# A minibinder at the phenylalanine site of an ACT domain-containing protein

The landmark of this site is a phenylalanine on one of the target's strands, with leucines and tyrosines from the binder gathered around it. The target is an ACT domain-containing protein from Planctomycetota, possibly just one domain of it, and the binder is a 64-residue minibinder. All structures and outcomes here are computed predictions, with no experiment behind them.

Target sequence: MSHFLFDKQLSVVLENLPGTLAEVCSSLADAGVNIIALSIADMCDTGELRVVVSNWKRAKAILEERGYDVLESEVIVAEMMNEPGALADIAQRLAKNRVNVEYVYCSASTREGTRQGEVMAVIKVSDTARALDVLNK

Starting binder: GLKQISREEVKKLAKNNEELRKYLEELRDDKDAEFYTIPSPEPNSVIVYVLSEYGSEEYVVKLN

Co-folded model of the target and the binder:
Amino acid sequence: MSHFLFDKQLSVVLENLPGTLAEVCSSLADAGVNIIALSIADMCDTGELRVVVSNWKRAKAILEERGYDVLESEVIVAEMMNEPGALADIAQRLAKNRVNVEYVYCSASTREGTRQGEVMAVIKVSDTARALDVLNK
Amino acid sequence: GLKQISREEVKKLAKNNEELRKYLEELRDDKDAEFYTIPSPEPNSVIVYVLSEYGSEEYVVKLN
Repeated sequence: MSHFLFDKQLSVVLENLPGTLAEVCSSLADAGVNIIALSIADMCDTGELRVVVSNWKRAKAILEERGYDVLESEVIVAEMMNEPGALADIAQRLAKNRVNVEYVYCSASTREGTRQGEVMAVIKVSDTARALDVLNK
Repeated sequence: GLKQISREEVKKLAKNNEELRKYLEELRDDKDAEFYTIPSPEPNSVIVYVLSEYGSEEYVVKLN
């Protein structure tokens, strides 16, 4: 069975230069912030780091103090069994209800207390409230 | 749907959910915690999301 949470994602624009991801990850680690999931989208001369963390307000504050431009976004965190079709089912349910999926990224592990065989997906959608209504049914 | 609520509002909801009440007590020093509700498919219930220093948690809370 899938389980859906509301959470915040931070988006950080990084220059596509060696070491920029390492700097961000080190800054978060130094502040005691756990990275739950991340993804980088390449955009020519820059990248967009997308990250879900244990303490997003602290993470945002620390990165802004270090000079990064940080935006927050609403996301859905889906915890699901690692089975064929699990993500496809979610995507189909959202499409039937006219919720656009802007992007998804996955992790093989979930938060503390993870049941064996579960995976986690971070889902960015066009309408978070409607997506949650759909997915919680 | 999704509506942000205050700590005072979520404490009132938590009267009907012991796990949420206990978690809110753990969060008494987390002044930046955020709380959200969305309608539940279960009758007379609401889903509460708690975003805190420990991440996101979900509770199904019955309404009186």

That phenylalanine is the target's Phe6. On one side lies a target helix bearing Ala129, Leu132 and Asn136, and on the other a more polar stretch from Ser54 to Arg58. The binder meets this surface with three strands and several loops. Each step mutates the best design so far, which we call the template.

## 1. Leu51Ile

Leu51, on the binder's second strand, rests against the target's Phe6 and Asp7. Relative to the template, Leu51Ile is predicted to leave complex formation about the same. Isoleucine keeps both contacts, which suggests that an equally large aliphatic side chain serves despite its different branching. The starting design remains the template.

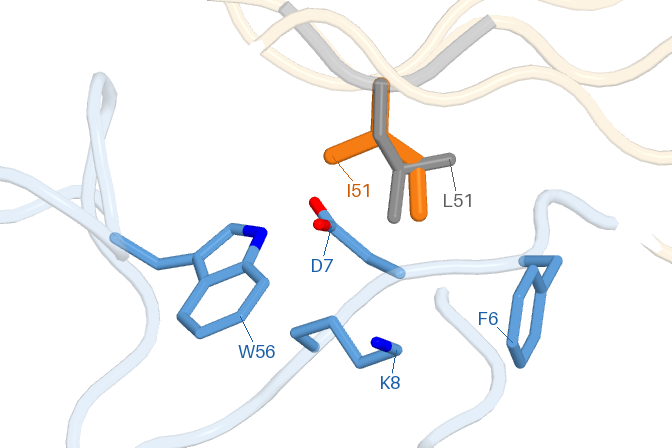
Leu51Ile, with the old side chain in gray, the new one in orange, and the target's Phe6, Asp7, Lys8 and Trp56 in blue. These views use one predicted model apiece and draw its polar contacts as dashes; a bond that most other predictions lack is treated as absent in the text.

## 2. Leu2Glu

Leu2, in the binder's N-terminal loop, nestles among the target's Phe6, Ala129 and Leu132. Leu2Glu greatly weakens predicted binding, and the binder can no longer be placed reliably. The likely cost is pushing a carboxylate, which prefers water, into a nonpolar patch. Leucine stays.

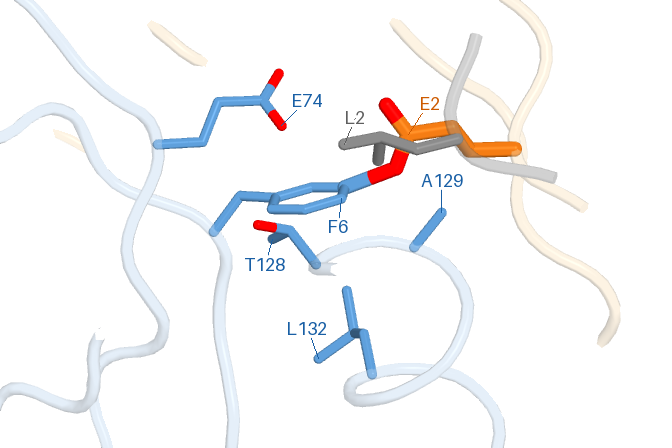
Leu2Glu beside the target's Phe6, Ala129 and Leu132.

## 3. Tyr49Phe/Glu58Asn

The binder's Tyr49, on the second strand, lies against the target's Leu5, Phe6 and Leu132 and hydrogen-bonds to Asn136. Its Glu58, on the third strand, hydrogen-bonds to the target's His3. After Tyr49Phe/Glu58Asn, the binder is expected to bind more loosely, and neither mutation is kept.

Phe49 preserves the packing but has no hydroxyl for Asn136. Asn58 still bonds to His3, and adds a hydrogen bond to the target's Phe4 backbone and a contact with Leu5. The missing hydroxyl, the missing charge or both could be responsible.

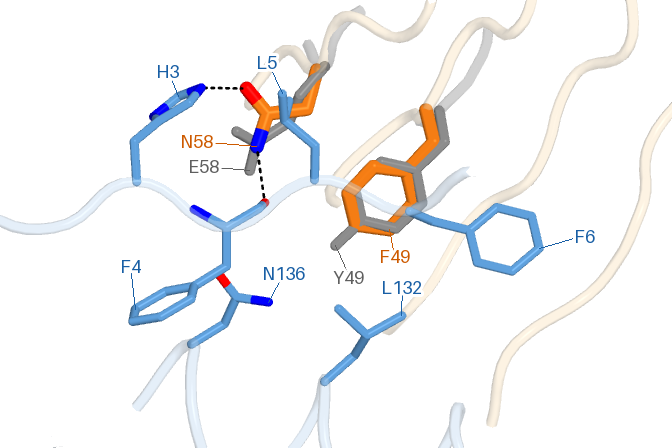
Tyr49Phe/Glu58Asn with the target's His3, Phe4, Leu5, Phe6, Leu132 and Asn136.

## 4. Glu58His

Here the binder's Glu58, partner of the target's His3, changes alone. The prediction classes Glu58His as affinity-reducing, so the template stands.

His58 leans on the target's Leu5 without bonding to His3, and the binder shifts. Its Gly1 and Pro39 gain contacts with the target helix, while its Asp32, Ile38 and Ile47 lose their packing against Lys57, Asp133 and Asn136, respectively. The new arrangement apparently fails to repay what is lost.

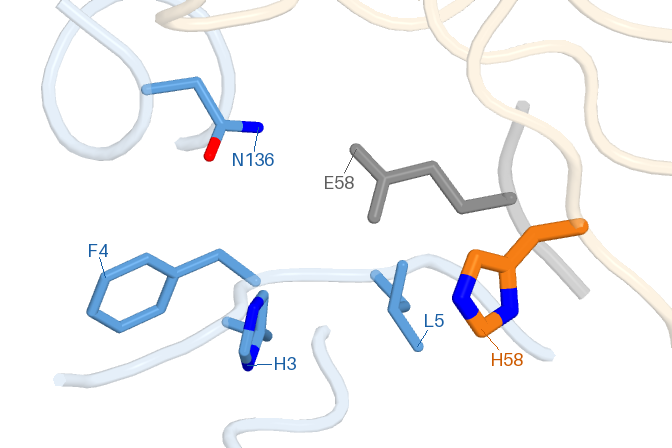
Glu58His near the target's His3, Phe4 and Leu5.

## 5. Leu2Val

Leu2Val shortens the binder side chain that touches the target's Phe6, Ala129 and Leu132. In the prediction, this binder falls far short of the template and finds no dependable docking position. Valine is nonpolar too, so hydrophobicity alone seems insufficient, and reach or shape probably matters. The mutation is dropped.

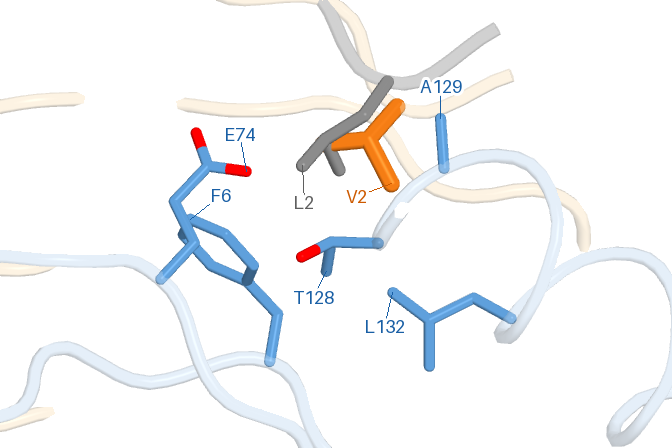
Leu2Val beside the target's Phe6, Ala129 and Leu132.

## 6. Leu2Tyr

Leu2Tyr offers the same three target residues an aromatic ring in place of the binder's leucine. Its computed affinity trails the template's by a wide margin, and the complex becomes uncertain. A long, flat ring with a polar tip may simply not fit where leucine does. The template is unchanged.

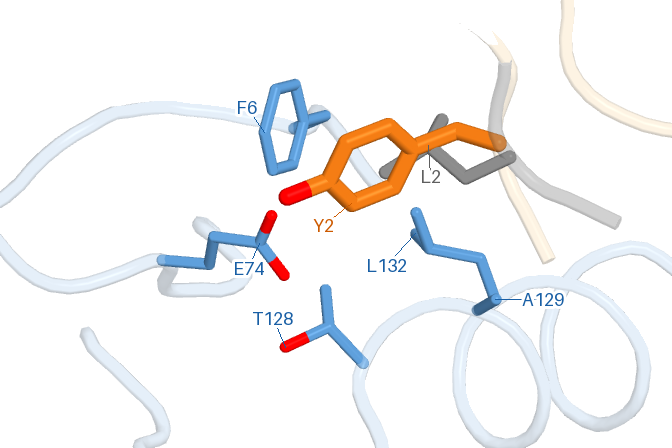
Leu2Tyr, laid onto the earlier design's pose, with the target's Phe6, Ala129 and Leu132.

## 7. Leu51Val

The binder's Leu51 spans the target's Phe6 and Asp7, and Leu51Val trims it by one carbon. Compared with the template, the mutation is predicted to disfavor complex formation, and it is set aside.

Val51 reaches Phe6 but not Asp7. Elsewhere, the binder's Glu34 stops packing against Lys57, while its Glu58 gains packing against His3. Since isoleucine is tolerated, the trouble is more likely valine's size than its branching.

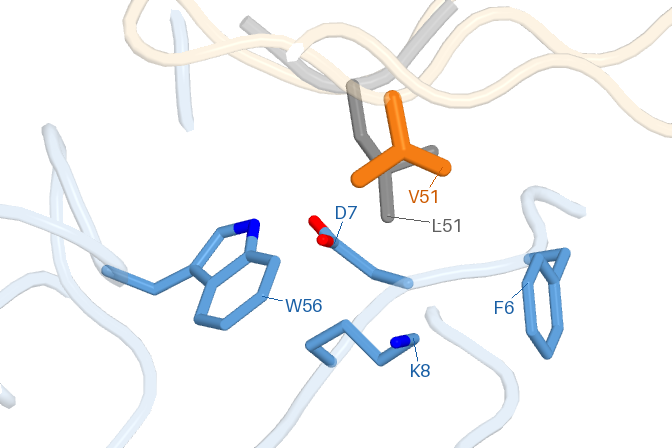
Leu51Val with the target's Phe6, Asp7, Lys8 and Trp56.

## 8. Gly55Ser

Gly55, in the loop before the binder's third strand, makes a backbone-to-backbone hydrogen bond with the target's Ser54. Gly55Ser weakens modelled binding and is not kept. Serine finds no lasting contact, and the salt bridge from the binder's Glu57 to the target's Arg111 also goes. Glycine may allow a loop conformation that a side chain makes costly.

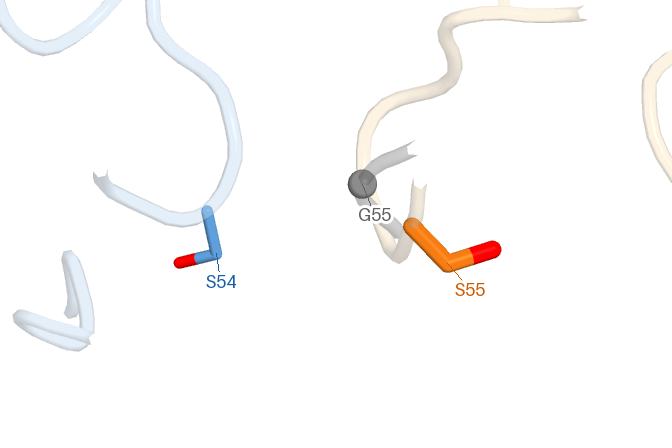
Gly55Ser next to the target's Ser54.

## 9. Leu2Ile

Leu2Ile puts an isomer of the binder's leucine against the target's Phe6, Ala129 and Leu132. After this mutation, the binder is expected to bind far more loosely, and its placement is unreliable, so leucine stays. Size and hydrophobicity hardly change, which points to shape. Like valine, isoleucine branches next to the backbone, whereas leucine forks one carbon farther out.

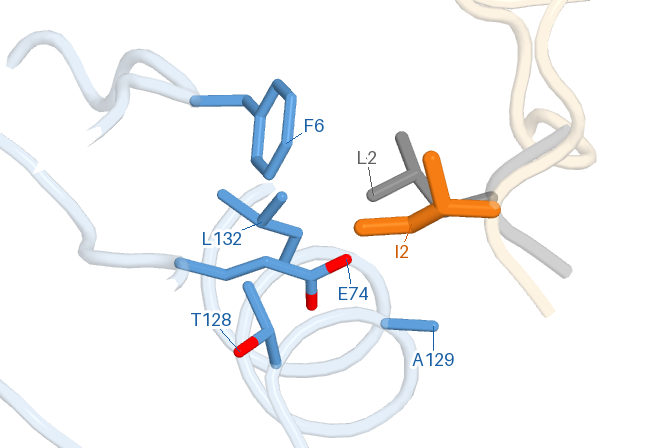
Leu2Ile beside the target's Phe6, Ala129 and Leu132.

## 10. Ser56Glu

Ser56, on the binder's third strand, hydrogen-bonds to the backbone of the target's Phe6, touches Asp7, and bonds through its own backbone to Arg111. Ser56Glu is computed to be strongly affinity-reducing, with no well-defined complex, and is discarded. A small hydroxyl probably suits this close approach to the target strand, whereas glutamate brings bulk and a negative charge next to Asp7.

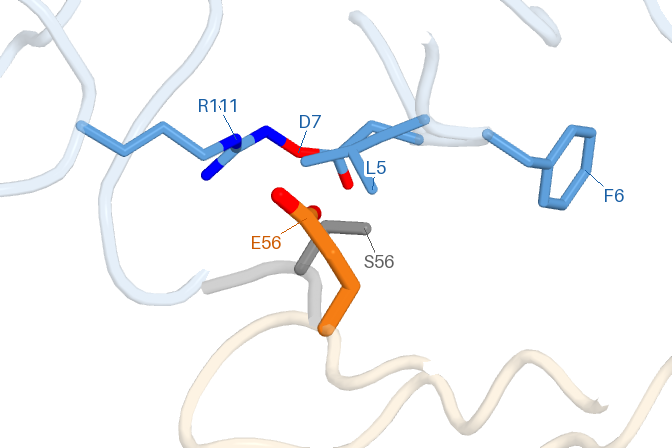
Ser56Glu with the target's Leu5, Phe6, Asp7 and Arg111.

## 11. Asp32Tyr

Asp32, in the loop before the binder's first strand, touches the target's Lys57 and bonds to it through the binder backbone. The binder bearing Asp32Tyr outperforms the template in the prediction and takes its place.

Tyr32 spreads across the target's Asn55, Lys57 and Arg58. Long basic side chains make good resting places for an aromatic ring, which may explain the gain. Elsewhere, the binder's Glu34 trades its salt bridge with Lys8 for a hydrogen bond to Trp56. Its Ser56 and Glu58 gain packing against Leu5 and His3, respectively, and its Glu53 loses packing against Asn55.

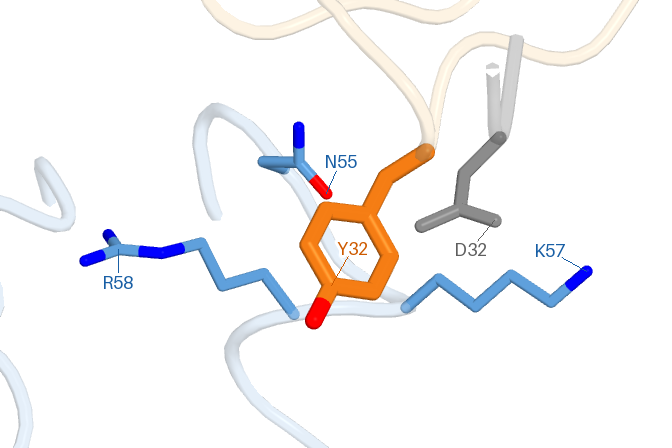
Asp32Tyr with the target's Asn55, Lys57 and Arg58.

## 12. Glu58Phe

The binder's Glu58 now both hydrogen-bonds to the target's His3 and lies against it. With Glu58Phe, predicted affinity falls far below the template's, and no trustworthy arrangement emerges. Phenylalanine cannot make that hydrogen bond, and together with the histidine result this suggests that rings fit poorly here. Glutamate stays.

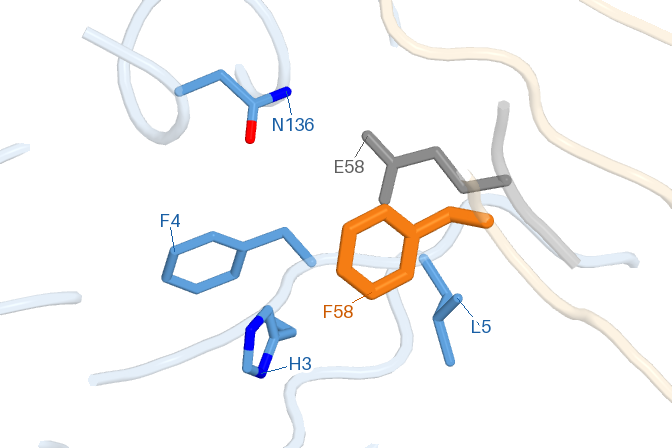
Glu58Phe near the target's His3, Phe4 and Leu5.

## 13. Tyr32Glu

Tyr32Glu puts an acid where the binder's ring covers the target's Asn55, Lys57 and Arg58. Relative to the template, it is predicted to disfavor complex formation, so tyrosine is retained.

Glu32 touches only Lys57. The binder's Glu34 switches back from Trp56 to Lys8, its Tyr36 loses a hydrogen bond to Lys8, and its Ser56 leaves Leu5, although its Pro41 picks up Asn136. With both acids behind tyrosine, covering this basic patch seems to matter more at position 32 than matching its charge.

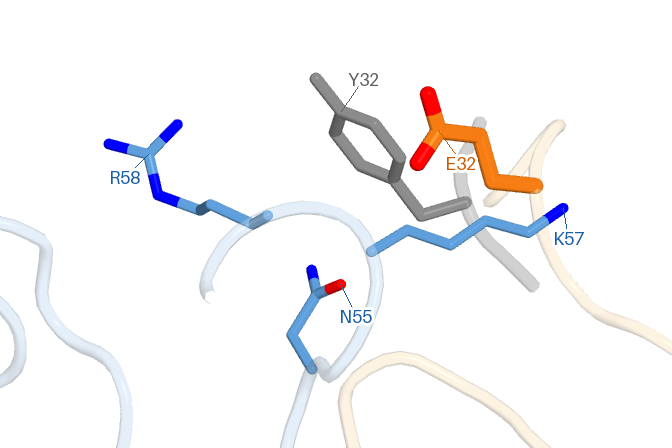
Tyr32Glu with the target's Asn55, Lys57 and Arg58.

## 14. Glu57Pro

Glu57, on the binder's third strand, forms a salt bridge with the target's Arg111. Glu57Pro sharply weakens predicted binding, leaves the binder's position unresolved, and is not kept. Besides removing the charge, proline lacks a backbone NH and restricts the chain, so it may distort the strand that presents Ser56 and Glu58.

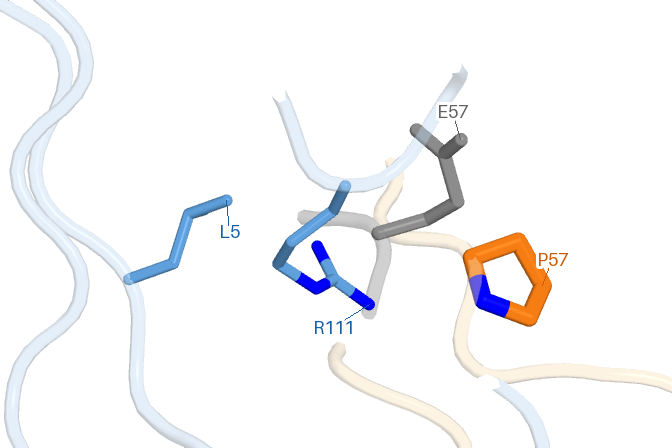
Glu57Pro near the target's Leu5 and Arg111.

## 15. Tyr36Met

Tyr36, on the binder's first strand, sets its ring against the target's Phe6 and hydrogen-bonds to Lys8. After Tyr36Met, binding is expected to be much looser, and there is no reliable complex to inspect. Flexible methionine offers neither ring nor hydroxyl, and either loss could matter. The template keeps its tyrosine.

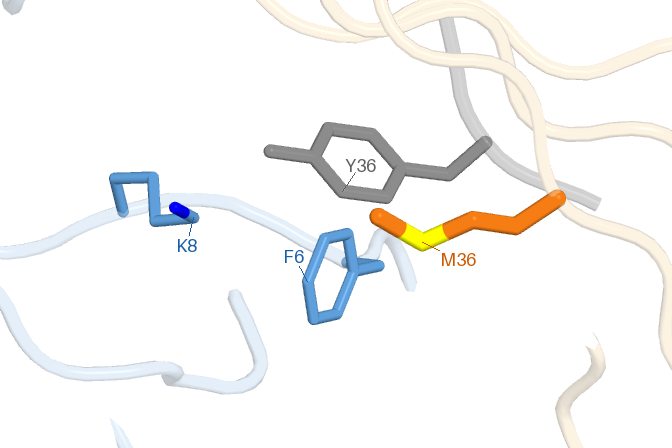
Tyr36Met with the target's Phe6 and Lys8.

## 16. Leu51Val

Leu51Val now comes on the template carrying Tyr32, where the binder's leucine still touches the target's Phe6 and Asp7. The prediction classes it as strongly affinity-reducing, and it is dropped.

This time valine keeps Asp7 and loses Phe6. The binder's Tyr32 also slips off Asn55, and its Glu34 exchanges Trp56 for Lys8. On both templates, valine appears too short to hold Phe6 and Asp7 at once.

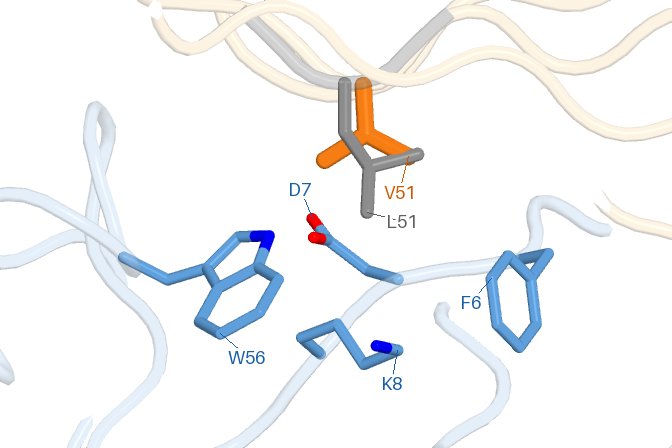
Leu51Val among the target's Phe6, Asp7, Lys8 and Trp56.

## 17. Glu34Asp/Glu53Met

Glu34, on the binder's first strand, touches and hydrogen-bonds to the target's Trp56 and forms a salt bridge with Lys57. The binder's loop residue Glu53 only grazes Ser54 and Asn55. The binder bearing Glu34Asp/Glu53Met is predicted to outperform the template, and both mutations are carried forward.

Asp34 keeps the hydrogen bond and salt bridge, with its packing now against Lys57, while Met53 remains peripheral. The binder's Leu51 gains contact with Trp56, and its Glu58 with Leu5. A shorter acid may let the surfaces settle closer, but neither mutation can be credited alone.

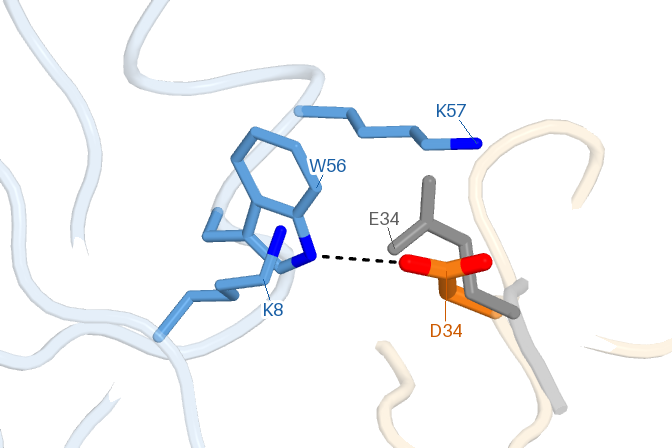
Glu34Asp with the target's Lys8, Trp56 and Lys57.

## 18. Glu57Arg/Glu58Pro

The binder's Glu57 pairs with the target's Arg111, while its Glu58 bonds to His3 and lies against His3 and Leu5. The predicted affinity with Glu57Arg/Glu58Pro roughly equals that of the template, which stays in place.

Arg57 has no persistent partner, and Pro58 touches only Leu5. The contacts do not explain why these losses cost so little. Neither glutamate appears indispensable, at least in this combination, so the earlier setbacks at these positions may owe more to the residues introduced.

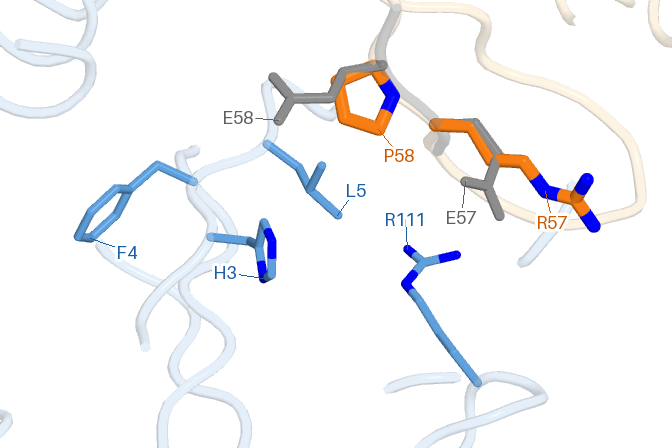
Glu57Arg/Glu58Pro with the target's His3, Phe4, Leu5 and Arg111.

## 19. Gln4Glu

Gln4, in the binder's N-terminal loop, just brushes the target's Lys57. Relative to the template, Gln4Glu is predicted to favor complex formation, and it is kept. Glu4 forms a salt bridge with Lys57. Because glutamate is nearly the same shape as glutamine, the added charge is the likely cause.

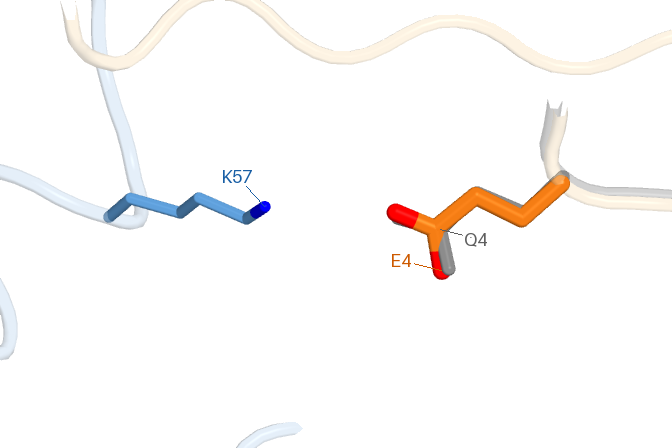
Gln4Glu beside the target's Lys57.

## The resulting design

The best design overall carries Gln4Glu/Asp32Tyr/Glu34Asp/Glu53Met. It is predicted to bind far better than the starting design, and its interface is modelled with confidence.

Final binder: GLKEISREEVKKLAKNNEELRKYLEELRDDKYADFYTIPSPEPNSVIVYVLSMYGSEEYVVKLN

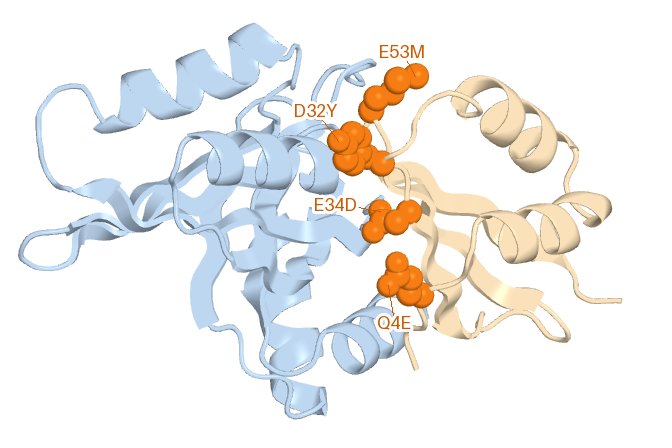
The whole final complex, with the target in pale blue, the binder in pale orange, and the side chains that differ from the start as orange spheres.

## What this target wants from a binder

The predictions favor a closely fitted nonpolar collar around the target's Phe6, built from the binder's Leu2, Tyr36, Tyr49 and Leu51. Position 2 prefers leucine by a wide margin over glutamate, valine, tyrosine and even isoleucine. Position 51 accepts leucine or isoleucine, but valine seems too small. Tyrosine does much better than methionine at 36 and is the cautious choice at 49, where phenylalanine appears only alongside another mutation. The binder's Ile38 and Ile47 extend the contact along the target helix, though neither is tested.

Along the target strand from His3 to Asp7, the predictions favor a small hydrogen-bonding serine at binder position 56, preceded by glycine at 55. They argue against glutamate at 56, proline at 57, and histidine or phenylalanine at 58, where glutamate serves well without appearing essential.

Around the target's Trp56, Lys57 and Arg58, they favor an aromatic ring at binder position 32 and an acid at position 4 that reaches Lys57. A short acid at 34, bonding to Trp56, also fits, though its support is shared with Met53. Negative charge thus seems to help according to where it sits: at position 4 it completes a salt bridge, while at 32 the broad face of tyrosine does better than either acid.